# Mutating a helical minibinder against a bacterial core-binding domain

The starting design was an 83-residue minibinder whose two helices, joined by a flexible linker, lay against a bacterial core-binding (CB) domain-containing protein. The structures were all models, and every statement about binding is a prediction drawn from a modeled interface rather than a measurement.

Target sequence: MKPDDSWVNDWRYGLVPEKEREVSGHLLGVFQDFWRWAQLDQKSKTTRQRYGGALHALGGWAVEQIAEGKASEDVYQLLVEATSGGDGPLIHLDSEEWQRELDMVCRKLYQFLVSQS

Starting binder sequence: QTLAELKQEYRRLRRDMYQKYKAFAAEMEALAAEEDEEEEEEEEGGGGFRYSAAALAAMERFQRIKDDYERRAREIQRKIRQQ

The binder's first helix ran along a target loop, with Y10, R14, M17, Y18 and Y21 covering the stretch from D87 to D94 and reaching the adjoining helix. From its second helix, F62 and Y69 rested on the target's L93 and L90, while D67, E70 and R74 met the target's Q65 and K70. Each mutant was made from the best design so far, the incumbent, and compared with it. All mutations were in the binder.

## E70N

The binder's E70 formed a salt bridge with the target's K70. With asparagine there, the design was predicted to bind far more weakly, and the starting design remained the incumbent. No reliable pose emerged, so there were no new contacts to inspect. This particular interface may have depended on the charge pair.

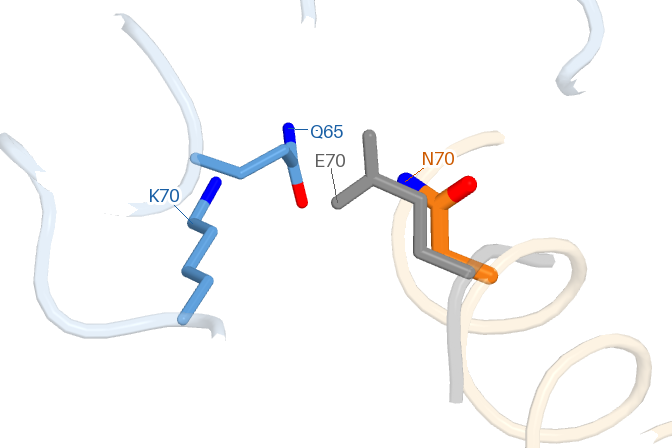
E70N near the target's Q65 and K70, with the old side chain in gray, the new one in orange and target residues in blue. Only one of the repeated predictions is pictured each time, with dashes for its possible hydrogen bonds; the discussion ignores those that don't recur across predictions.

## R74D

R74 hydrogen-bonded to the target's Q65 and to the backbone of its K70. R74D was predicted to be deleterious and was dropped. The aspartate made no lasting contact, probably because it was too short, and its negative charge may have suited this largely acidic surface poorly.

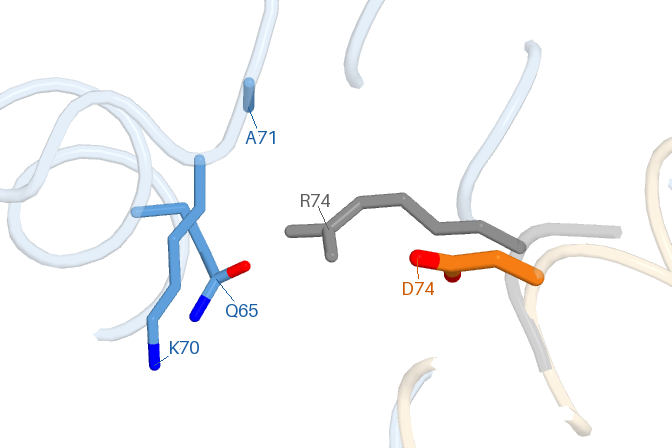
R74D beside the target's Q65, K70 and A71.

## Y10L

Y10 lay against the target's D87 and hydrogen-bonded to the backbone of G88. The leucine mutant was predicted to bind more tightly and became the incumbent. L10 only grazed the target's G85, which the binder's K7 now also touched, while M17 lost contact with the target's L93. These contacts did not explain the gain, though a smaller side chain may have let the helix settle better against the loop.

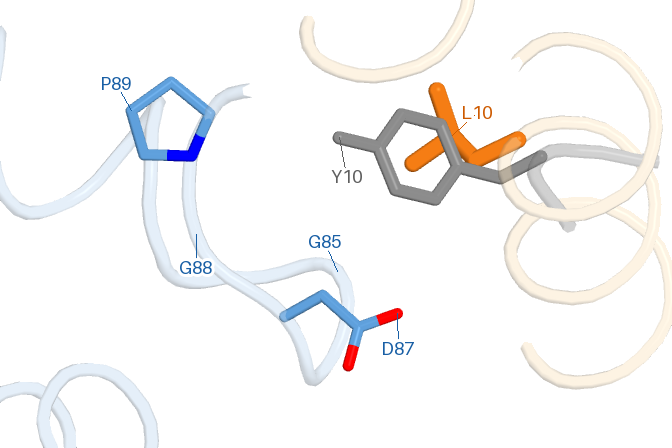
Y10L against the target's G85, D87, G88 and P89.

## M59S

M59, on the second helix, had no persistent contact with the target. Serine was predicted to be neutral and was not kept. It made no contact either, as one would expect outside the interface.

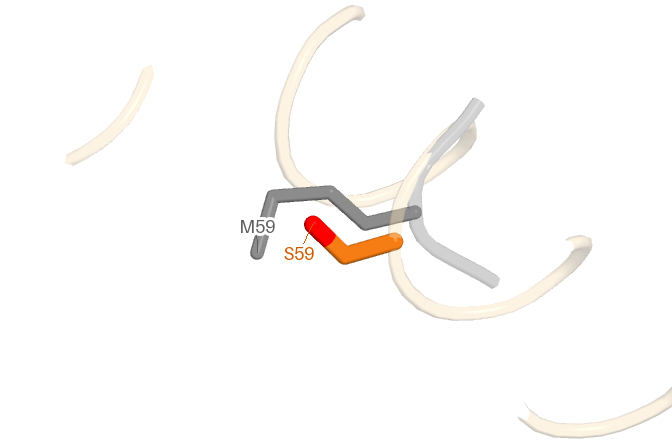
M59S, with no target residue close enough to be drawn.

## A25K + Q63K + R74M

Neither A25 nor Q63 engaged the target consistently, while R74 still hydrogen-bonded to its Q65. Together the mutations were predicted to be beneficial, and all three joined Y10L in the incumbent.

K25 brushed the target's D94, and K63 formed a salt bridge with E68, though close to the like-charged K70. M74 packed against the target's W61 and E81. The binder's K66 picked up L93 and its D67 settled against K70, uncomfortably near E68, while K7 let go of G85. Lysines facing carboxylates and a methionine against a tryptophan both made chemical sense, but no single mutation could be credited.

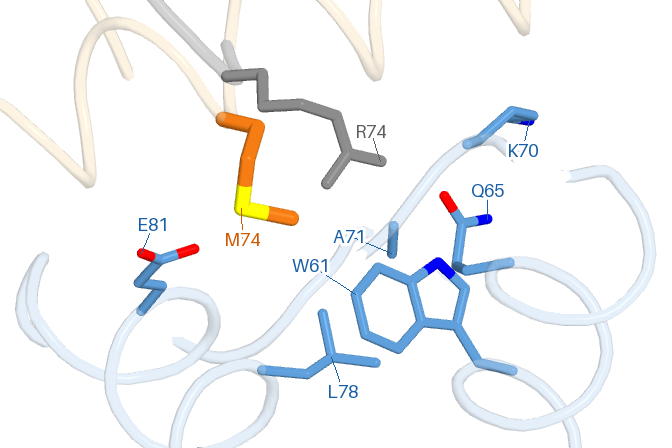
R74M among the target's W61, Q65, K70, A71, L78 and E81.

## R11Q + Y18K + F62H

R11 had no regular partner, Y18 covered the target's L90, L93 and E96, and F62 rested on L93. This mutant was predicted to bind more weakly and was set aside.

Q11 gained a hydrogen bond to the target's D87, and K18 kept L90 and formed a salt bridge with E96. However, neither K18 nor H62 touched L93, and the binder's K66 left it too. D67 and I80 also lost packing contacts. Uncovering that leucine plausibly cost more than the new polar contacts repaid, though the mutations were not tested separately.

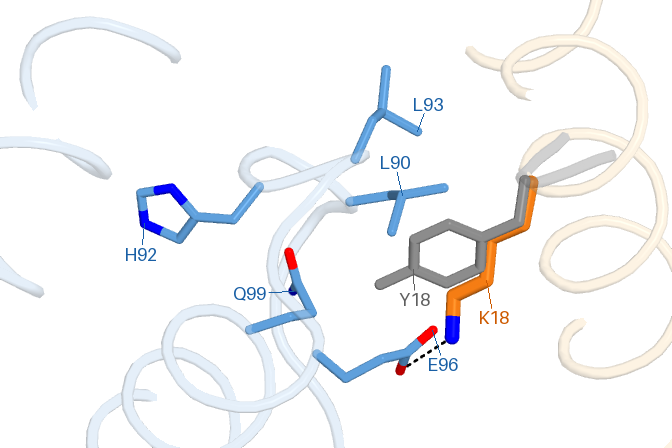
Y18K near the target's L90, H92, L93, E96 and Q99.

## K25P

K25 made only glancing contact with the target's D94. Proline was predicted to weaken binding, so the lysine stayed. P25 had no target contact and, lacking an amide hydrogen, probably also disturbed the first helix.

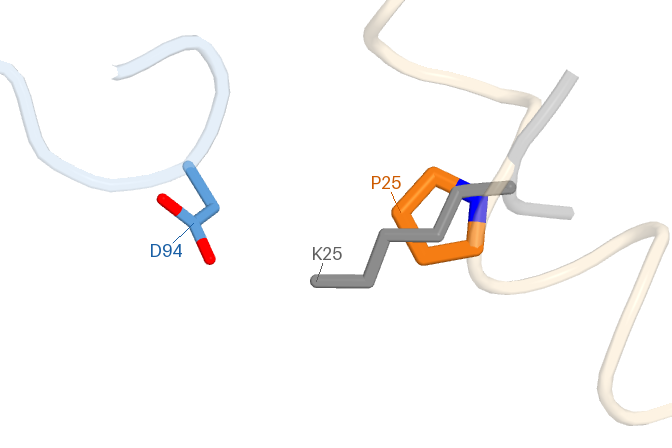
K25P opposite the target's D94.

## R78N

The binder's R78 lay along the target's E81 and formed a salt bridge with it. The prediction for R78N was weaker binding, and it was not adopted. N78 still touched E81 without the charge pair, and the binder's I80 lost the target's S84. A short polar side chain with little taste for helices may have been a poor substitute for arginine's long aliphatic stem.

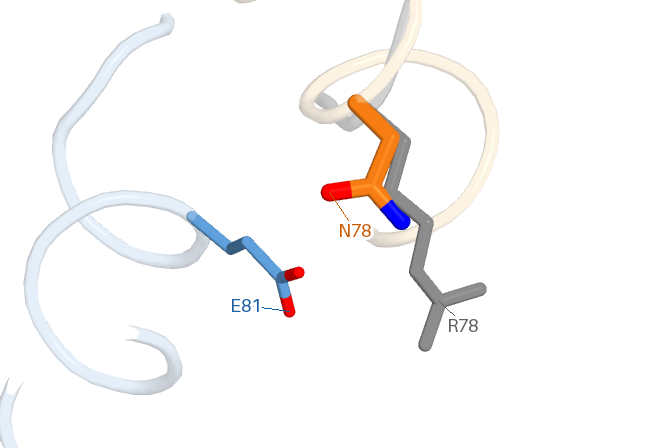
R78N beside the target's E81.

## R14W + Y69F + R78N

R14 packed against the target's D87, L90 and Q99, formed salt bridges with D87 and D103, and hydrogen-bonded to the G88 backbone. Y69 rested on the target's L90, and R78 paired with its E81. The combination was predicted to be strongly deleterious and was discarded. It gave no trustworthy pose. R78N had already been unfavorable alone and R14 had many contacts to lose, but this mutant could not apportion the damage.

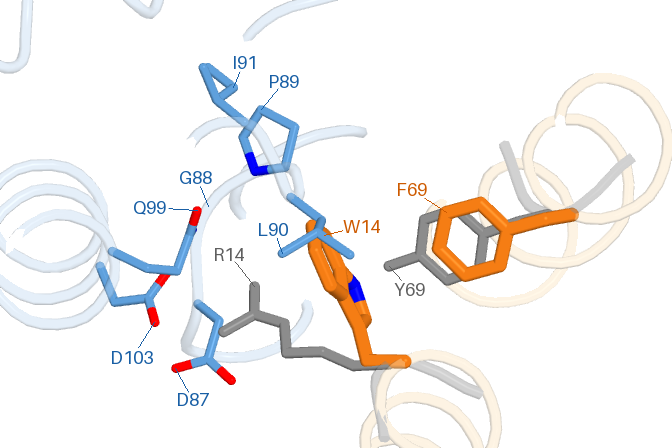
R14W and Y69F laid onto the earlier design's pose, near the target's D87, G88, L90, Q99 and D103.

## I80T

The binder's I80 sat against the target's S84 and G85. Threonine left predicted binding about the same, and the incumbent stood. T80 kept G85, and the binder's Q77 gained a hydrogen bond to that glycine's backbone but stopped packing against A82. The binder's R78 lost its packing against the target's E81, and R81 its salt bridge to it. The rearranged contacts apparently balanced out.

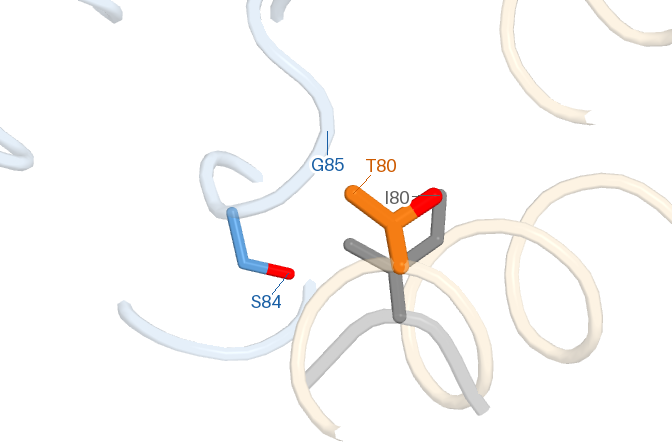
I80T next to the target's S84 and G85.

## R14W

Here R14, with its salt bridges to the target's D87 and D103, was replaced on its own. The mutant was predicted to bind much more weakly and was rejected. Again no convincing pose was found, so R14W alone was enough to reproduce the earlier collapse. A bulky, uncharged indole could not pair with the two aspartates and probably fitted badly between them.

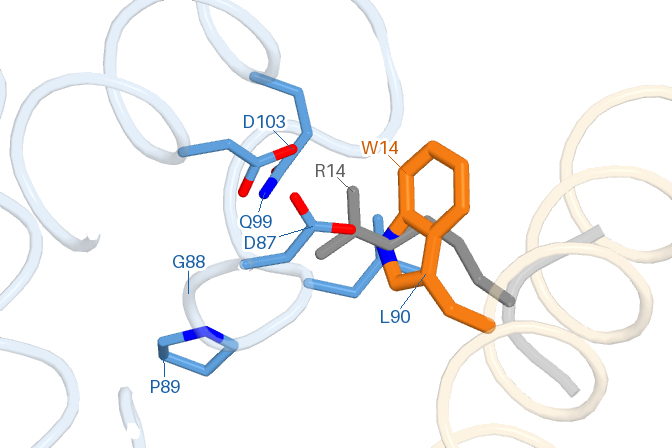
R14W among the target's D87, G88, P89, L90, Q99 and D103.

## Q77N

Q77 packed against the target's E81 and A82 and hydrogen-bonded to the A82 backbone, while its own backbone bonded to S84. Shortening it to asparagine was predicted to tighten binding, and this mutant took over as the incumbent.

N77 hydrogen-bonded to the backbones of both E81 and A82 and kept the S84 bond. The shorter amide seemed better matched to the backbone exposed at the end of this target helix. Elsewhere, the binder's L10 settled onto G85, K66 traded packing on L93 for a hydrogen bond to the L90 backbone, M74 shifted from W61 to A82, and I80 left S84.

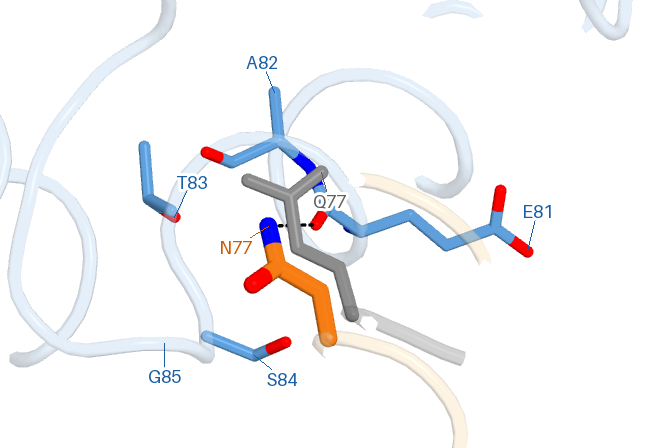
Q77N against the target's E81, A82, T83, S84 and G85.

## F49R

F49, in the binder's linker, had no settled contact with the target. Predicted binding was essentially unchanged by arginine, which was not retained. R49 found no partner either, presumably being too far from the target.

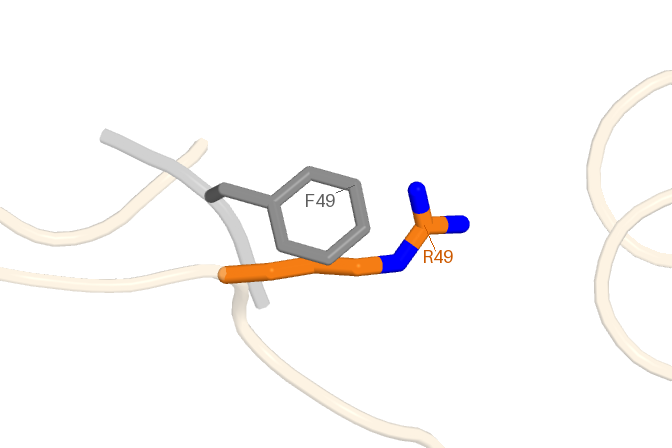
F49R, with no target residue near enough to be shown.

## K7R

K7 only skimmed the target's G85. K7R was predicted to be neutral, and the incumbent was unchanged. The arginine did hydrogen-bond to the G85 backbone, but such a bond at the rim probably gained little over one to water.

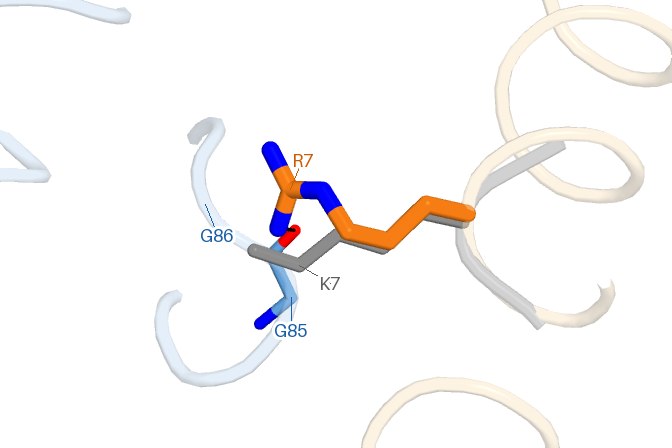
K7R near the target's G85 and G86.

## K7A

The same lysine, lightly touching the target's G85, was next trimmed to alanine. This made no appreciable difference to predicted binding and was not carried forward. A7 lost the contact altogether, which, taken with K7R, suggested that the position contributed little.

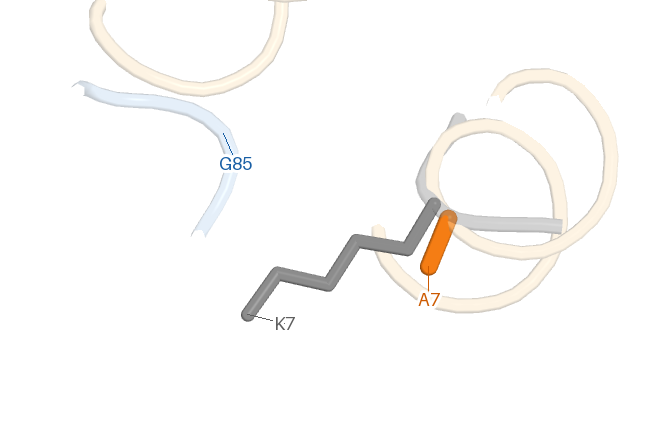
K7A opposite the target's G85.

## M17L + D36G + E70N

M17 rested on the target's L90, and D36 had no stable contact. The binder's E70 by now hydrogen-bonded to the target's W61 and Q65 as well as pairing with K70. The mutant was predicted to bind about as well as the incumbent, which stayed in place.

L17 reached both L90 and L93, G36 touched nothing, and N70 merely packed against W61. The binder's K66 lost its bond to L90, and M74 lost A82. The contrast with E70N in the starting design was striking. Either the mutations adopted since had made the salt bridge dispensable, or a companion such as M17L compensated.

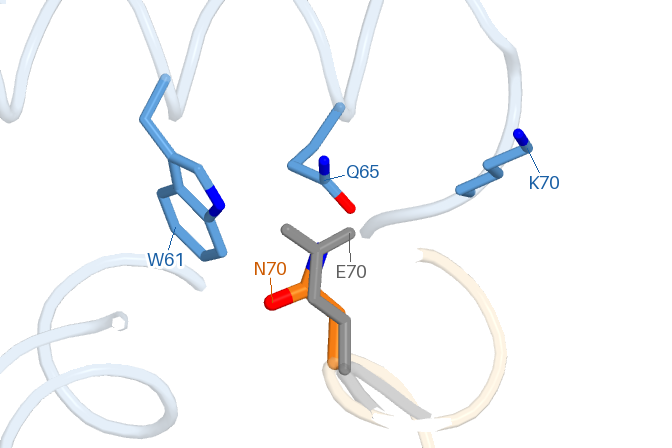
E70N near the target's W61, Q65 and K70.

## R14Q

R14 still bridged the target's D87 and D103 and contacted G88, L90 and Q99. Glutamine was predicted to be deleterious and was not taken up. Q14 scarcely reached D87, and the binder's L10 lost G85, although K66 regained L93. Since even a flexible polar replacement fell short, the site probably needed arginine's charge and reach.

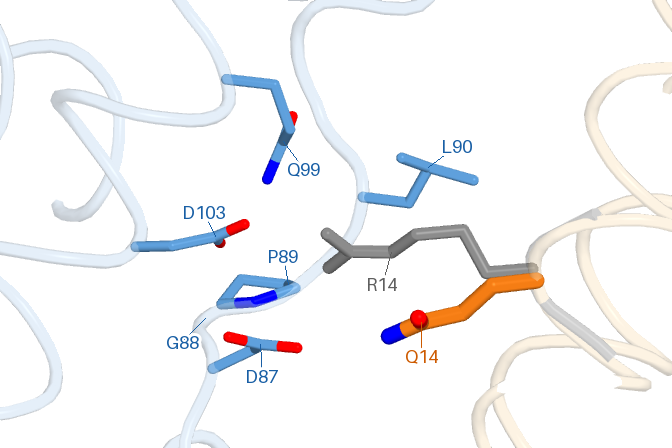
R14Q facing the target's D87, G88, L90, Q99 and D103.

## R78I

R78 again lay against the target's E81 and paired with its charge. With isoleucine, binding was predicted to be much the same, so the arginine remained. I78 packed against E81, and the binder's K66 regained the target's L93. Both asparagine and isoleucine removed the salt bridge, yet only asparagine was penalized, suggesting that nonpolar bulk or helix stability mattered more here than charge.

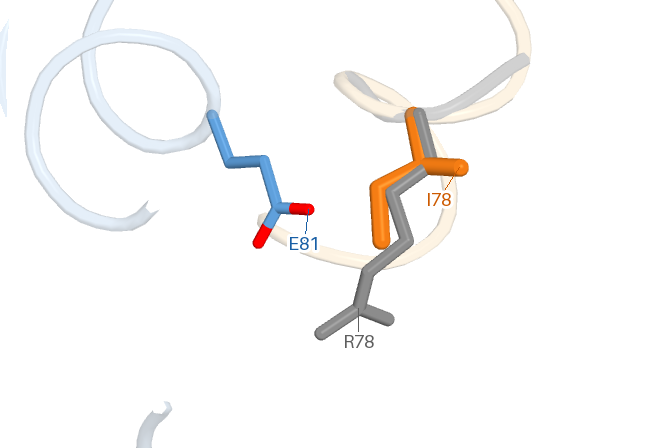
R78I beside the target's E81.

## The final design and what the target wants

The best design carried Y10L + A25K + Q63K + R74M + Q77N. It had a confidently modeled interface and was predicted to bind far more tightly than the starting design.

Final binder sequence: QTLAELKQELRRLRRDMYQKYKAFKAEMEALAAEEDEEEEEEEEGGGGFRYSAAALAAMERFKRIKDDYERRAMEINRKIRQQ

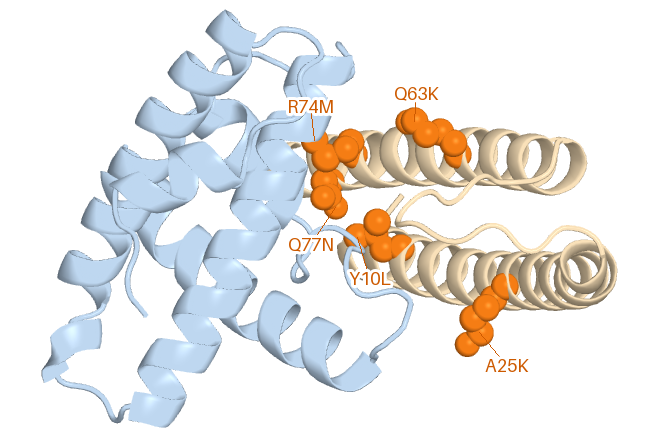
The whole final complex, with the target in pale blue, the binder in pale orange and side chains that differ from the start as orange spheres.

Most clearly, the predictions favored arginine at binder position 14, spanning the target's D87 and D103. They also favored keeping the target's L90 and L93 covered by nonpolar or aromatic side chains, supplied here by M17, Y18, Y21, F62 and Y69. Single mutations supported leucine over tyrosine at 10, beside the target's G85, and asparagine over glutamine at 77, bonding to the backbone of its E81 and A82.

Lysines at 25 and 63, which ended up paired with the target's D94 and E68, and methionine at 74 were favored as a group. Glutamate at 70, facing the target's K70, remained the safer choice, though its importance varied with context. Position 78 accepted arginine or isoleucine, and the substitutions tried at 7, 49, 59 and 80 mattered little.

The predictions argued against tryptophan or glutamine at 14, proline at 25, aspartate at 74 and asparagine at 78, and against trading the aromatic cover over the target's L93 for polar contacts.